The difficulty with this site is that it asks for several kinds of chemistry at once. The target, a DUF7352 domain-containing protein from Gammaproteobacteria, offers exposed strand backbone, a proline-rich loop, a small polar and alanine stretch, and a helix carrying both acids and arginines. An antibody has to match greasy, polar and charged patches with one set of loops. Everything below, structures and outcomes alike, was computed by a structure prediction model; nothing was measured at the bench.

Target sequence: MKTIHQYQLANDKQVTSLALREGFRIVRCEYVVAQKRVYLWVEEPLKIDLPVSEHQFMVVGSGVPVPVSHCYVDTAVDPFGPEAFHVYQVVNNAASATDEERSVHRPPAESALRLSA

Starting antibody, heavy then light chain: VH: DVQLQESGPSLVKPSQTLSLTCSVTGDSMTNEYWSWIRKFPGNRLEYMGYVHDEDFPDYNPSLKSRISITRDTSKNQYYLDLNSVTTEDTATYYCANFRLDYWGQGTLVTVSA VL: DIVLTQSPATLSVTPGNSVSLSCRASQSISALLHWYQQKSHESPRLLIKAASTLASGIPSRFSGSGSGTDFTLSINSVETEDFGMYFCQQSKITPYTFGGGTKLEIK

The two are predicted to dock like this:
Amino acid sequence: MKTIHQYQLANDKQVTSLALREGFRIVRCEYVVAQKRVYLWVEEPLKIDLPVSEHQFMVVGSGVPVPVSHCYVDTAVDPFGPEAFHVYQVVNNAASATDEERSVHRPPAESALRLSA
Amino acid sequence: DVQLQESGPSLVKPSQTLSLTCSVTGDSMTNEYWSWIRKFPGNRLEYMGYVHDEDFPDYNPSLKSRISITRDTSKNQYYLDLNSVTTEDTATYYCANFRLDYWGQGTLVTVSA
Amino acid sequence: DIVLTQSPATLSVTPGNSVSLSCRASQSISALLHWYQQKSHESPRLLIKAASTLASGIPSRFSGSGSGTDFTLSINSVETEDFGMYFCQQSKITPYTFGGGTKLEIK
Repeated sequence: MKTIHQYQLANDKQVTSLALREGFRIVRCEYVVAQKRVYLWVEEPLKIDLPVSEHQFMVVGSGVPVPVSHCYVDTAVDPFGPEAFHVYQVVNNAASATDEERSVHRPPAESALRLSA
Repeated sequence: DVQLQESGPSLVKPSQTLSLTCSVTGDSMTNEYWSWIRKFPGNRLEYMGYVHDEDFPDYNPSLKSRISITRDTSKNQYYLDLNSVTTEDTATYYCANFRLDYWGQGTLVTVSA
Repeated sequence: DIVLTQSPATLSVTPGNSVSLSCRASQSISALLHWYQQKSHESPRLLIKAASTLASGIPSRFSGSGSGTDFTLSINSVETEDFGMYFCQQSKITPYTFGGGTKLEIK
């Protein structure tokens, strides 16, 4: 079995860490106006014996430079303004030196299915 | 295997700038965040901020008007500058990696007239 | 900021007995809490990462538990080398924060 969990991310270059179960998949992000925060939806297995590991994310505005090693995840747009919030997964050498962490990006857009009768 | 060592003056006068150096040796020195932490008398620990090897810093808001963390990757050195110090800045200062599993030995800095 | 409250402030224990140290977070941090030991004139040493994972080289008499807001460090059969300060630290959101510490002392 599996489900989708939601997680609030901090803004303004702050690093938010998420404890995610192996086999997770990032679904999408959205800017939630009432909370003034980006949320991340993540599909996770419900199998409790799968390992949990730390994955780090940050949110930056357009034009803000980030280290080249950080992996783009998704962008959320403020529906009431032109601002966009870009989600990156933080990747650094300390994480690589101890364990191979899976870097999971938003999957490609689903294939169009032709259906006509 | 990473080794860190702090260096700098042990005594600073009020209103001056406290300046410390962290020298990093050992394994990979690239694509890492490097942190500064201080421990006050009475055992309170404060995370001060960090800088990435690509010069991407962020700071504790409590210090943001006074702090600068910079780097010189050619020397494998990271620097802390804390402006306008008072006696309340007396502490042992540590550098560490982002995960805080490698720490320097610490250097005591006393701020007094 | 996420506040971490450690209790008790001081624990006196005879070597060979077992102890538990508490750390409480002001908001849920899932399992993103870490435990450190600091002896006099030494740097902090990581003991437990992510609430319950023993760090490399740490004796198995140390263990951690908890999730959300309530966390416990347990030391089974305390040895004389275990006396010193113990701190918890959250890694949920930067800036990271530390608890006020628990001093573990003899007798």

Numbering runs sequentially along each chain. Each mutant was built on the best design so far, which I'll call the template.

The first mutant carried heavy-chain Glu32Gln + light-chain Tyr96Asp. Heavy-chain Glu32, in CDR-H1, sat at the edge of target Asn92, Asn93 and Ala94, and light-chain Tyr96, in CDR-L3, only grazed target Gln56. Introduced into this binder, the pair was predicted to be a severe setback for binding. The model could not place the complex reliably, so there are no new contacts to read. Swapping an aromatic ring for a small acid is a plausible cause, but the two changes weren't separated.

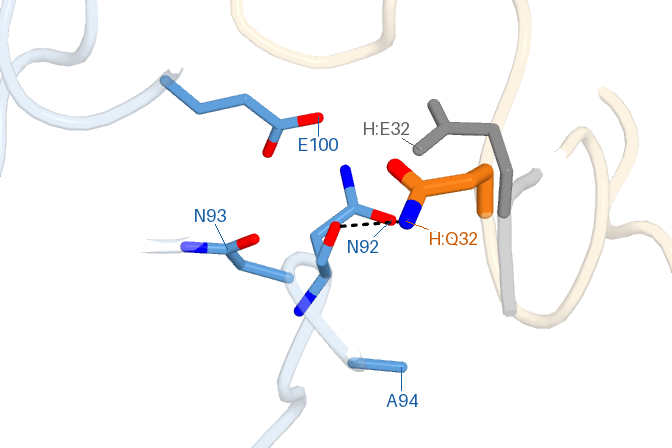
Heavy-chain Glu32Gln near target Asn92, Asn93 and Ala94, with the old side chain in gray, the new one in orange and the target's residues in blue. Each close-up shows one of several predicted models, with close polar atoms joined by dashes; the description keeps to bonds found in a majority of the models.

Next came heavy-chain Asn31Asp + His52Asp. Asn31 (CDR-H1) hydrogen-bonded to target Ser69 and the backbone of Val91, packed on Ser69 and Asn92, and paired backbone to backbone with Asn93. His52 (CDR-H2) packed on target Pro67. According to the prediction, the two changes made the binder much worse at holding the target, and the template stayed. The modelled pose was again unreliable. A charged Asp is probably a poorer partner for a proline than His, though this mutant can't isolate that.

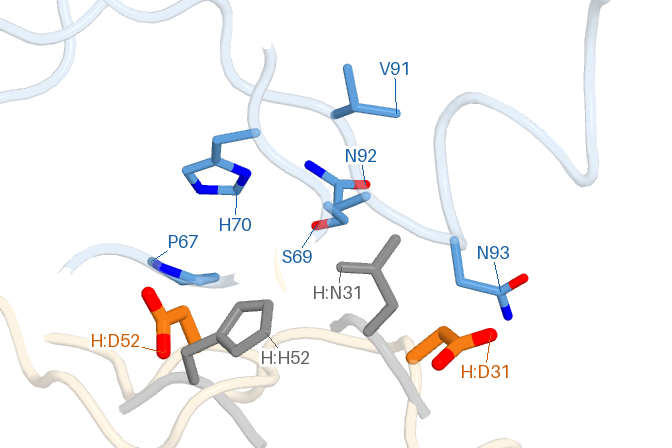
Heavy-chain Asn31Asp and His52Asp laid onto the earlier design's pose, beside target Pro67, Ser69, Asn92 and Asn93.

The third mutant combined heavy-chain Asp58Glu with light-chain Leu32Tyr. Asp58 (CDR-H2) lay at the fringe of target Asp12, Lys13 and Gln14, while light-chain Leu32 (CDR-L1) packed on target Ser17, Ala19 and Glu54. In this variant, the predicted interaction with the target was greatly weakened. No trustworthy arrangement came out of the model. Tyr is bulkier than Leu and may not have fitted that spot, but Asp58Glu was along for the ride.

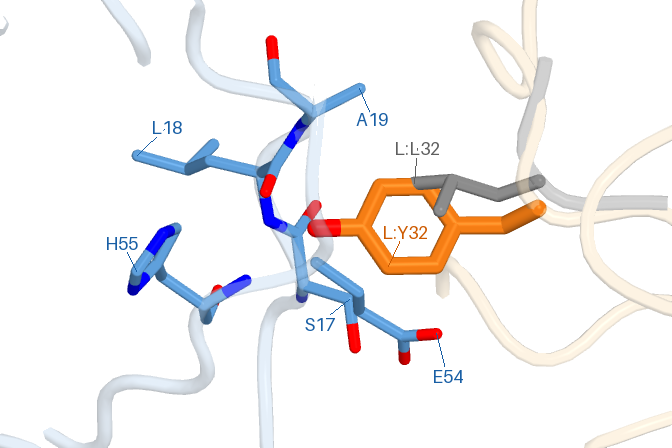
Light-chain Leu32Tyr laid onto the earlier design's pose, with target Ser17, Ala19 and Glu54.

Asp58Glu then reappeared with heavy-chain Phe98Thr. Asp58 was still marginal, whereas Phe98, in CDR-H3, packed on target Val15 and Gln56. The predicted binding of this mutant was far weaker than that of the template. Glu58 did gain a salt bridge to target Lys13 and packed on it, but Thr98 held nothing steadily. The likeliest reading is that a new charge pair couldn't make up for a lost aromatic side chain.

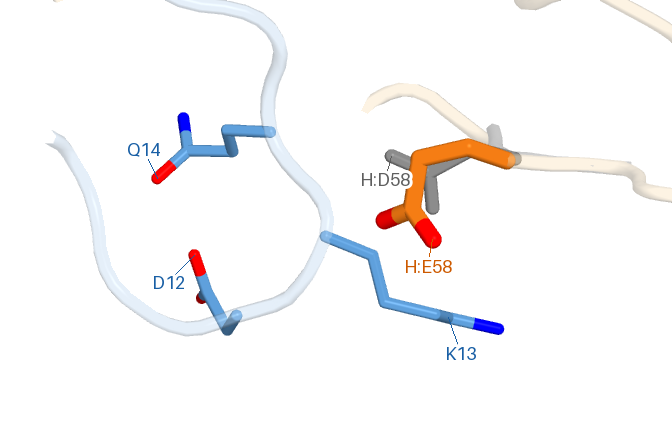
Heavy-chain Asp58Glu beside target Asp12, Lys13 and Gln14.

Heavy-chain Asn31Gly + Arg99Tyr followed. Asn31 had the polar contacts described above, and Arg99 (CDR-H3) formed a salt bridge with target Glu101. Prediction for this pair against the target: a large regression from the template. The new pose was too uncertain to interpret. Gly has no side chain to replace Asn's hydrogen bonds and Tyr can't replace Arg's charge, so either change could have contributed.

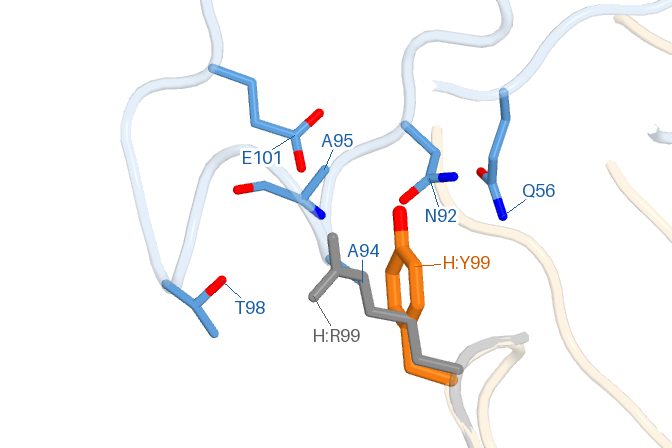
Heavy-chain Arg99Tyr laid onto the earlier design's pose, near target Gln56, Asn92 and Glu101.

Then heavy-chain Thr30Lys + light-chain Lys92Arg. Thr30 (CDR-H1) scarcely met target Asn93. Light-chain Lys92 (CDR-L3) paired backbone to backbone with target Ser17. Introduced into this binder, the two changes were predicted to be an improvement for binding, and this mutant became the template. Arg92 kept the Ser17 pairing, and its side chain added a hydrogen bond to the backbone of target Gln8. Lys30 made no steady contact, and heavy-chain Glu32 now packed on Asn93. Arg has more hydrogen-bonding groups than Lys, which may have helped.

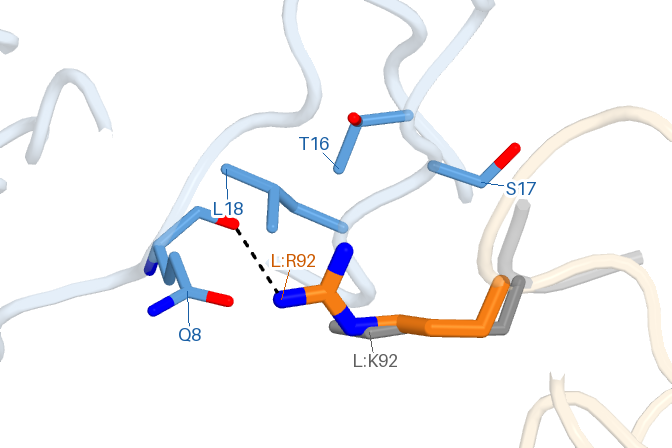
Light-chain Lys92Arg beside target Gln8, Thr16 and Ser17.

On that template, heavy-chain Arg99Phe + light-chain Arg92Ile was tried. Arg99 now had only a marginal contact with target Asn93; Arg92 held Gln8 and Ser17 as just described. According to the prediction, this mutant was much worse at holding the target, so it was dropped. The model gave no dependable pose. Ile can't hydrogen-bond through its side chain, which makes the light-chain change a reasonable suspect, not a proven one.

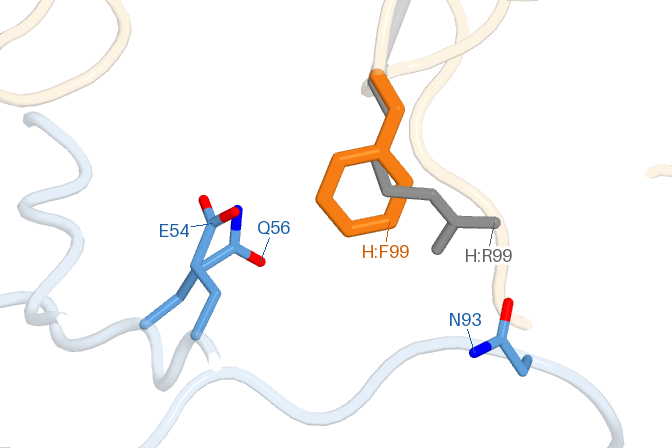
Heavy-chain Arg99Phe laid onto the earlier design's pose, near target Glu54, Gln56 and Asn93.

Light-chain Leu32Tyr returned, this time with light-chain Arg92Val. Leu32 packed on target Ser17 and Glu54, and Arg92 had the same bonds to Gln8 and Ser17. In the double variant, the predicted interaction was again greatly weakened. The placement was not reliable enough to show new contacts. Val, like Ile, lacks a polar side chain, and Tyr32 had now appeared in two failed predictions, each time with a partner.

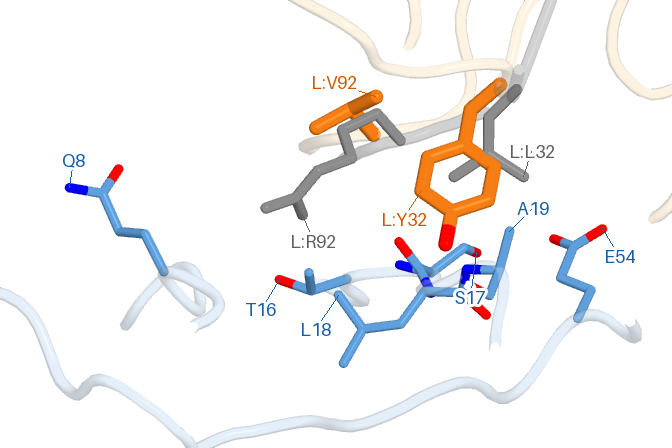
Light-chain Leu32Tyr and Arg92Val laid onto the earlier design's pose, with target Gln8, Ser17 and Glu54.

Heavy-chain Asn31Met + Glu54Ile came next. Asn31 was now listed only for its backbone pairing with target Asn93. Heavy-chain Glu54 (CDR-H2) packed on target Pro67 and Val68 and hydrogen-bonded to the backbone of Val68. The predicted binding was far weaker than the template's. Met31 kept the pairing and packed on Val68 and Ser69, but Ile54 kept only Pro67, and heavy-chain Glu32 lost Asn93. Losing Glu54's hydrogen bond probably cost more than the added greasy contact returned.

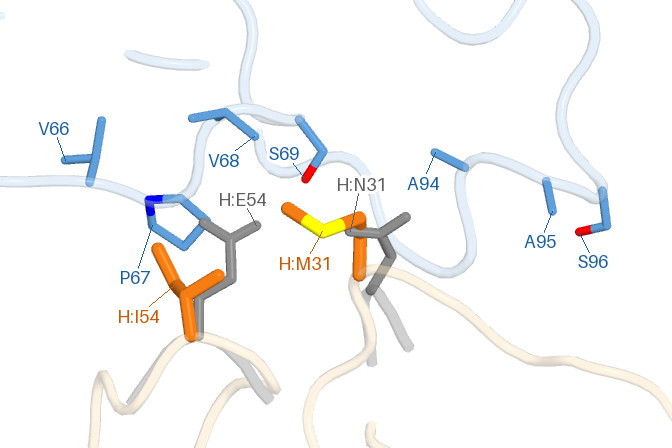
Heavy-chain Asn31Met and Glu54Ile beside target Pro67, Val68 and Ser69.

In the next mutant, heavy-chain Lys30Ala was joined with light-chain Arg92Asn. Lys30 touched nothing steadily; Arg92 still held target Gln8 and Ser17. Prediction for the pair: a regression from the template. Asn92 kept the Ser17 backbone pairing and added a side-chain bond to the Ser17 backbone, but Gln8 was lost. Light-chain Ser91 gained a hydrogen bond to target Glu54, while heavy-chain Glu32 lost Asn93. Asn is shorter than Arg, which fits the loss of Gln8.

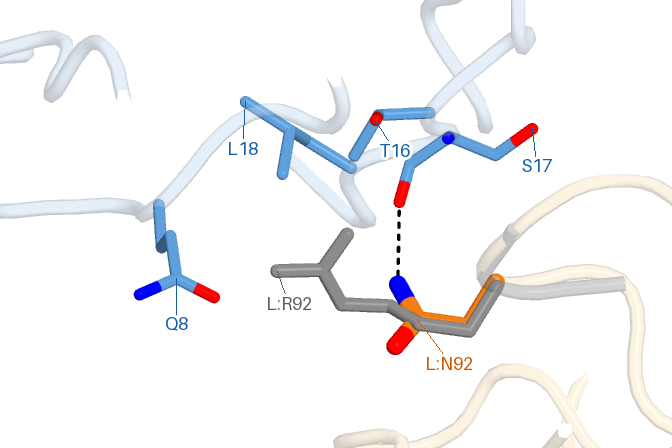
Light-chain Arg92Asn beside target Gln8, Thr16 and Ser17.

Heavy-chain Arg99Phe was then paired with light-chain Ala31Ile. Arg99 was still marginal at target Asn93, and Ala31 (CDR-L1) had no steady contact. Introduced into this binder, the pair was predicted to be an improvement for binding, and it became the template. Phe99 packed on target Gln56 and Asn92, and Ile31 on Ala19. Both changes added hydrophobic surface where little had been touching, though the credit can't be divided.

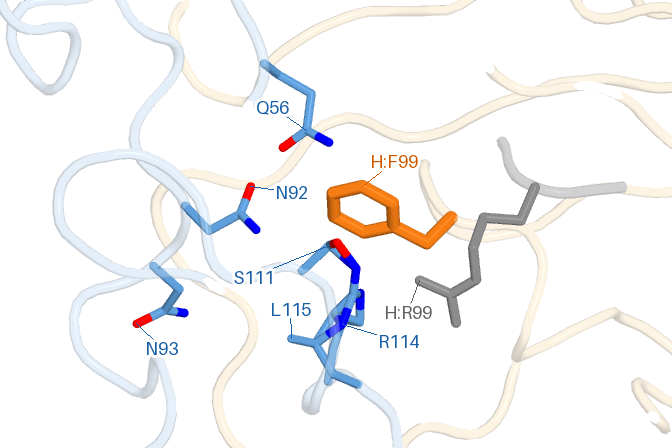
Heavy-chain Arg99Phe near target Gln56, Asn92 and Asn93.

Heavy-chain His52Tyr + Phe56Leu altered CDR-H2. His52 packed on target Pro67; Phe56 packed on Lys13, Met58, Pro65, Val66 and Pro67. According to the prediction, this mutant was worse at holding the target. Tyr52 actually gained, packing on Pro67 and His70 and hydrogen-bonding to Ser69. Leu56, however, kept only Val66 and Pro67, and the backbone bond from heavy-chain Pro57 to Lys13 vanished. Leu's smaller, non-aromatic side chain probably covered less of the patch.

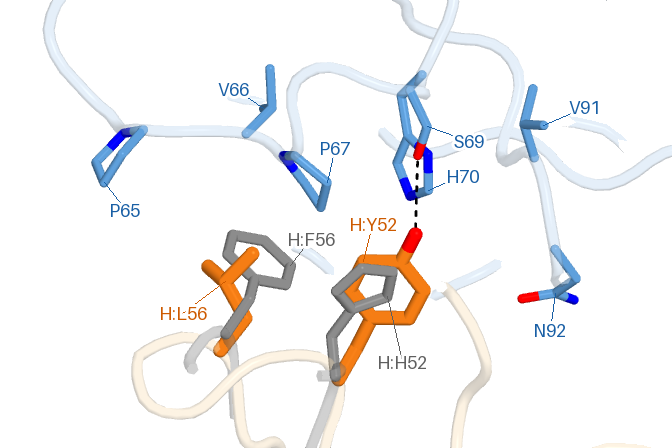
Heavy-chain His52Tyr and Phe56Leu beside target Val66, Pro67, Ser69 and His70.

Next was heavy-chain Asn31Asp + Glu32Lys. Asn31 packed on target Ser69 and paired with the Asn93 backbone, while Glu32 was marginal at Asn93. In this variant, the predicted interaction with the target was strengthened, and the template moved on to it. Asp31 kept Ser69 but not the Asn93 pairing. Lys32 packed on Asn93, Ala94 and Ala95, with heavy-chain Val2 now on Ala95 and Tyr33 on Val90. Lys's longer side chain may explain the added reach, though the two changes arrived together.

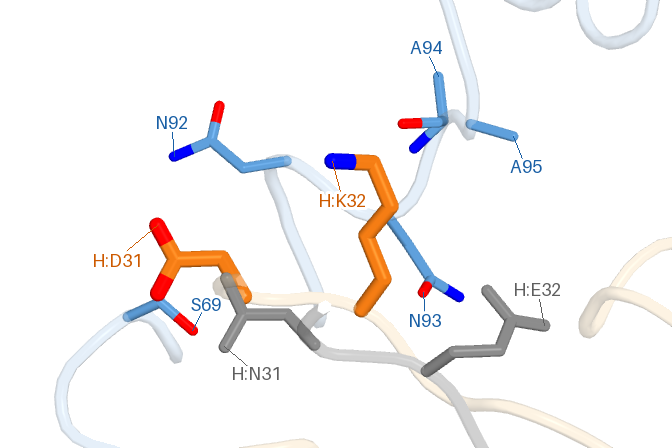
Heavy-chain Asn31Asp and Glu32Lys beside target Ser69, Asn93, Ala94 and Ala95.

Heavy-chain Phe98Ile + Phe99Thr tested both CDR-H3 aromatics. Phe98 packed on target Val15 and Asn93; Phe99 packed on Gln56, Asn93 and Arg102, with a bond from its backbone to Arg102. The predicted binding was weaker than the template's. Ile98 packed only on Asn92, Thr99 held nothing steadily, and heavy-chain Lys32 lost both alanines. Two smaller, non-aromatic side chains probably left this area underfilled.

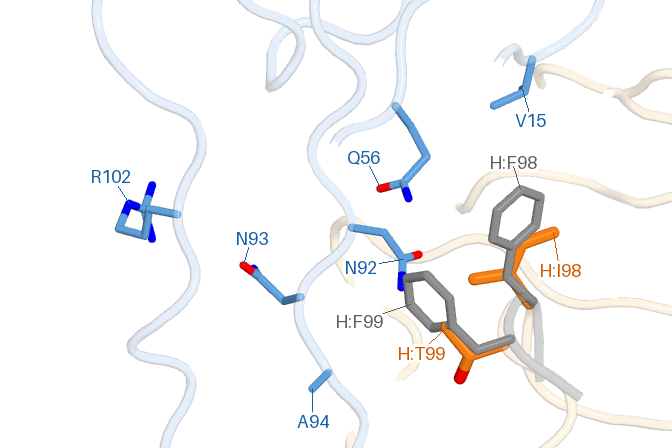
Heavy-chain Phe98Ile and Phe99Thr near target Val15, Gln56, Asn93 and Arg102.

Heavy-chain Asp27Trp + His52Leu followed. Asp27 (CDR-H1) packed on target Ala95, and His52 on Pro67. Prediction for this pair against the target: a regression from the template. Yet Trp27 packed on Ala94, Ala95 and Ser96, and Leu52 kept Pro67. The modelled pose shifted, but the contacts themselves don't explain the loss.

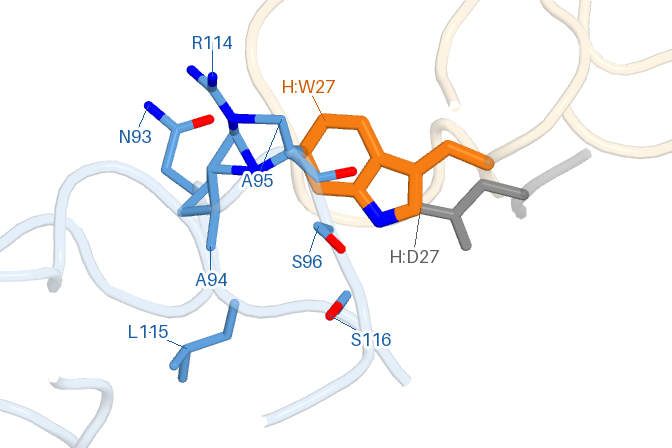
Heavy-chain Asp27Trp beside target Ala94, Ala95 and Ser96.

Then came heavy-chain Tyr50His + Phe99Leu. Tyr50 (CDR-H2) hydrogen-bonded to the backbone of target Lys13 and packed on Val15; Phe99 had the contacts just given. Introduced into this binder, the pair was predicted to be roughly neutral for binding, so the template was kept. That is surprising, since His50 made no steady contact, Leu99 only brushed Gln56, and heavy-chain Val2 and Lys32 both lost Ala95. The contacts don't account for the tie.

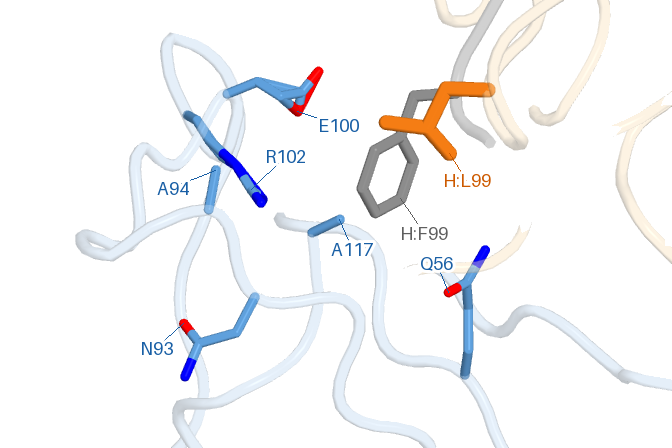
Heavy-chain Phe99Leu near target Gln56, Asn93 and Arg102.

Heavy-chain His52Tyr was tried again, now with Phe99Arg. His52 packed on target Pro67, and Phe99 on Gln56, Asn93 and Arg102. According to the prediction, the mutant was worse at holding the target. Tyr52 again reached Pro67, His70 and Ser69, and Arg99 formed a salt bridge with target Glu54, but heavy-chain Lys32 lost Ala95. Placing a positive Arg where Phe had packed against target Arg102 may have been unfavorable.

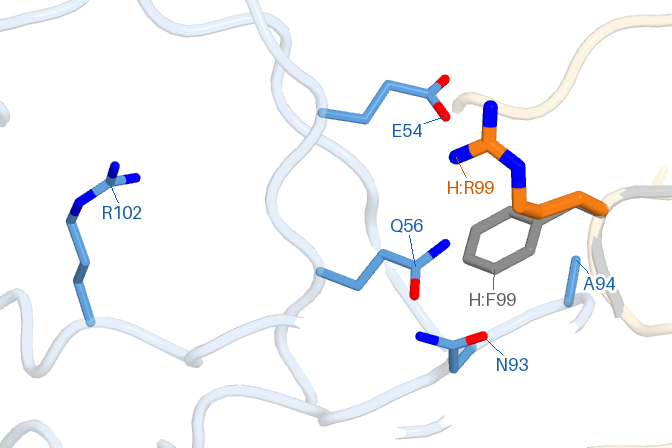
Heavy-chain Phe99Arg near target Glu54, Gln56, Asn93 and Arg102.

Light-chain Leu32Ile + Ser52Asp was also built. Leu32 packed on target Ser17, Leu18, Ala19 and Glu54, and Ser52 (CDR-L2) scarcely met Pro108. In this variant, the predicted interaction was weakened. Ile32 kept Ser17 and Leu18 but lost Ala19 and Glu54, Asp52 touched nothing steadily, and heavy-chain Lys32 lost Ala94. Ile's different branching may suit this spot less well than Leu's.

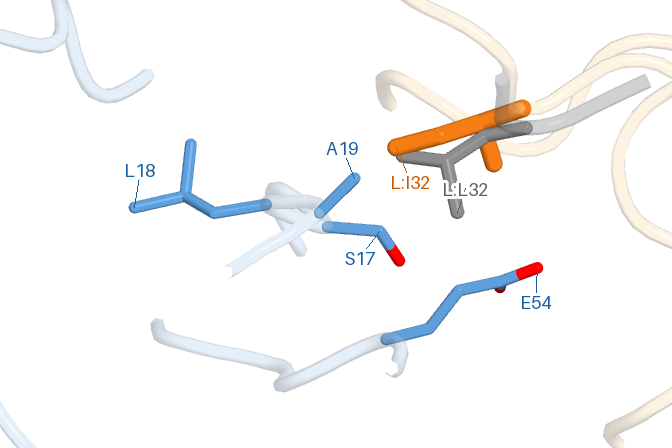
Light-chain Leu32Ile beside target Ser17, Leu18, Ala19 and Glu54.

That left the Asn31Asp + Glu32Lys mutant as the overall best, predicted to bind far better than the start. It carries heavy-chain Thr30Lys, Asn31Asp, Glu32Lys and Arg99Phe, and light-chain Ala31Ile and Lys92Arg.

Final antibody, heavy then light chain: VH: DVQLQESGPSLVKPSQTLSLTCSVTGDSMKDKYWSWIRKFPGNRLEYMGYVHDEDFPDYNPSLKSRISITRDTSKNQYYLDLNSVTTEDTATYYCANFFLDYWGQGTLVTVSA VL: DIVLTQSPATLSVTPGNSVSLSCRASQSISILLHWYQQKSHESPRLLIKAASTLASGIPSRFSGSGSGTDFTLSINSVETEDFGMYFCQQSRITPYTFGGGTKLEIK

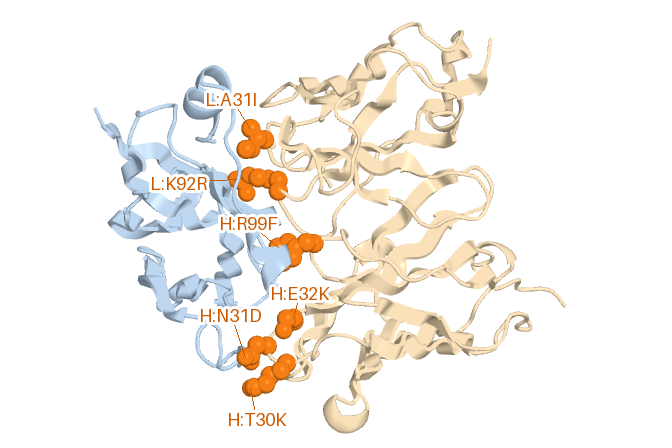
The whole final complex, with the target in pale blue, the binder in pale orange and the side chains that differ from the start as orange spheres.

So what does this target want? On the light chain, the predictions favor Arg at 92, reaching the Gln8 backbone; Ile, Val and Asn there all came out worse, always with a partner change. They also favor Leu at 32 over Tyr or Ile, with the same caveat. On the heavy chain, they favor Phe at 98 and a broad aromatic at 56 against the Lys13 to Pro67 patch, and an acid at 54 that can bond to the Val68 backbone. Lys at 32 suits the Asn93 to Ala95 stretch. Position 99 is less settled: Phe appeared in an improved design, Leu came out level, and Thr and Arg came out worse, each in company. His52 is best left alone for now, since Asp, Tyr and Leu all sat in weaker mutants, even when Tyr gained contacts. The general caution is that a new salt bridge or hydrogen bond did not reliably pay for lost packing, and changes made in pairs leave suspects, not verdicts.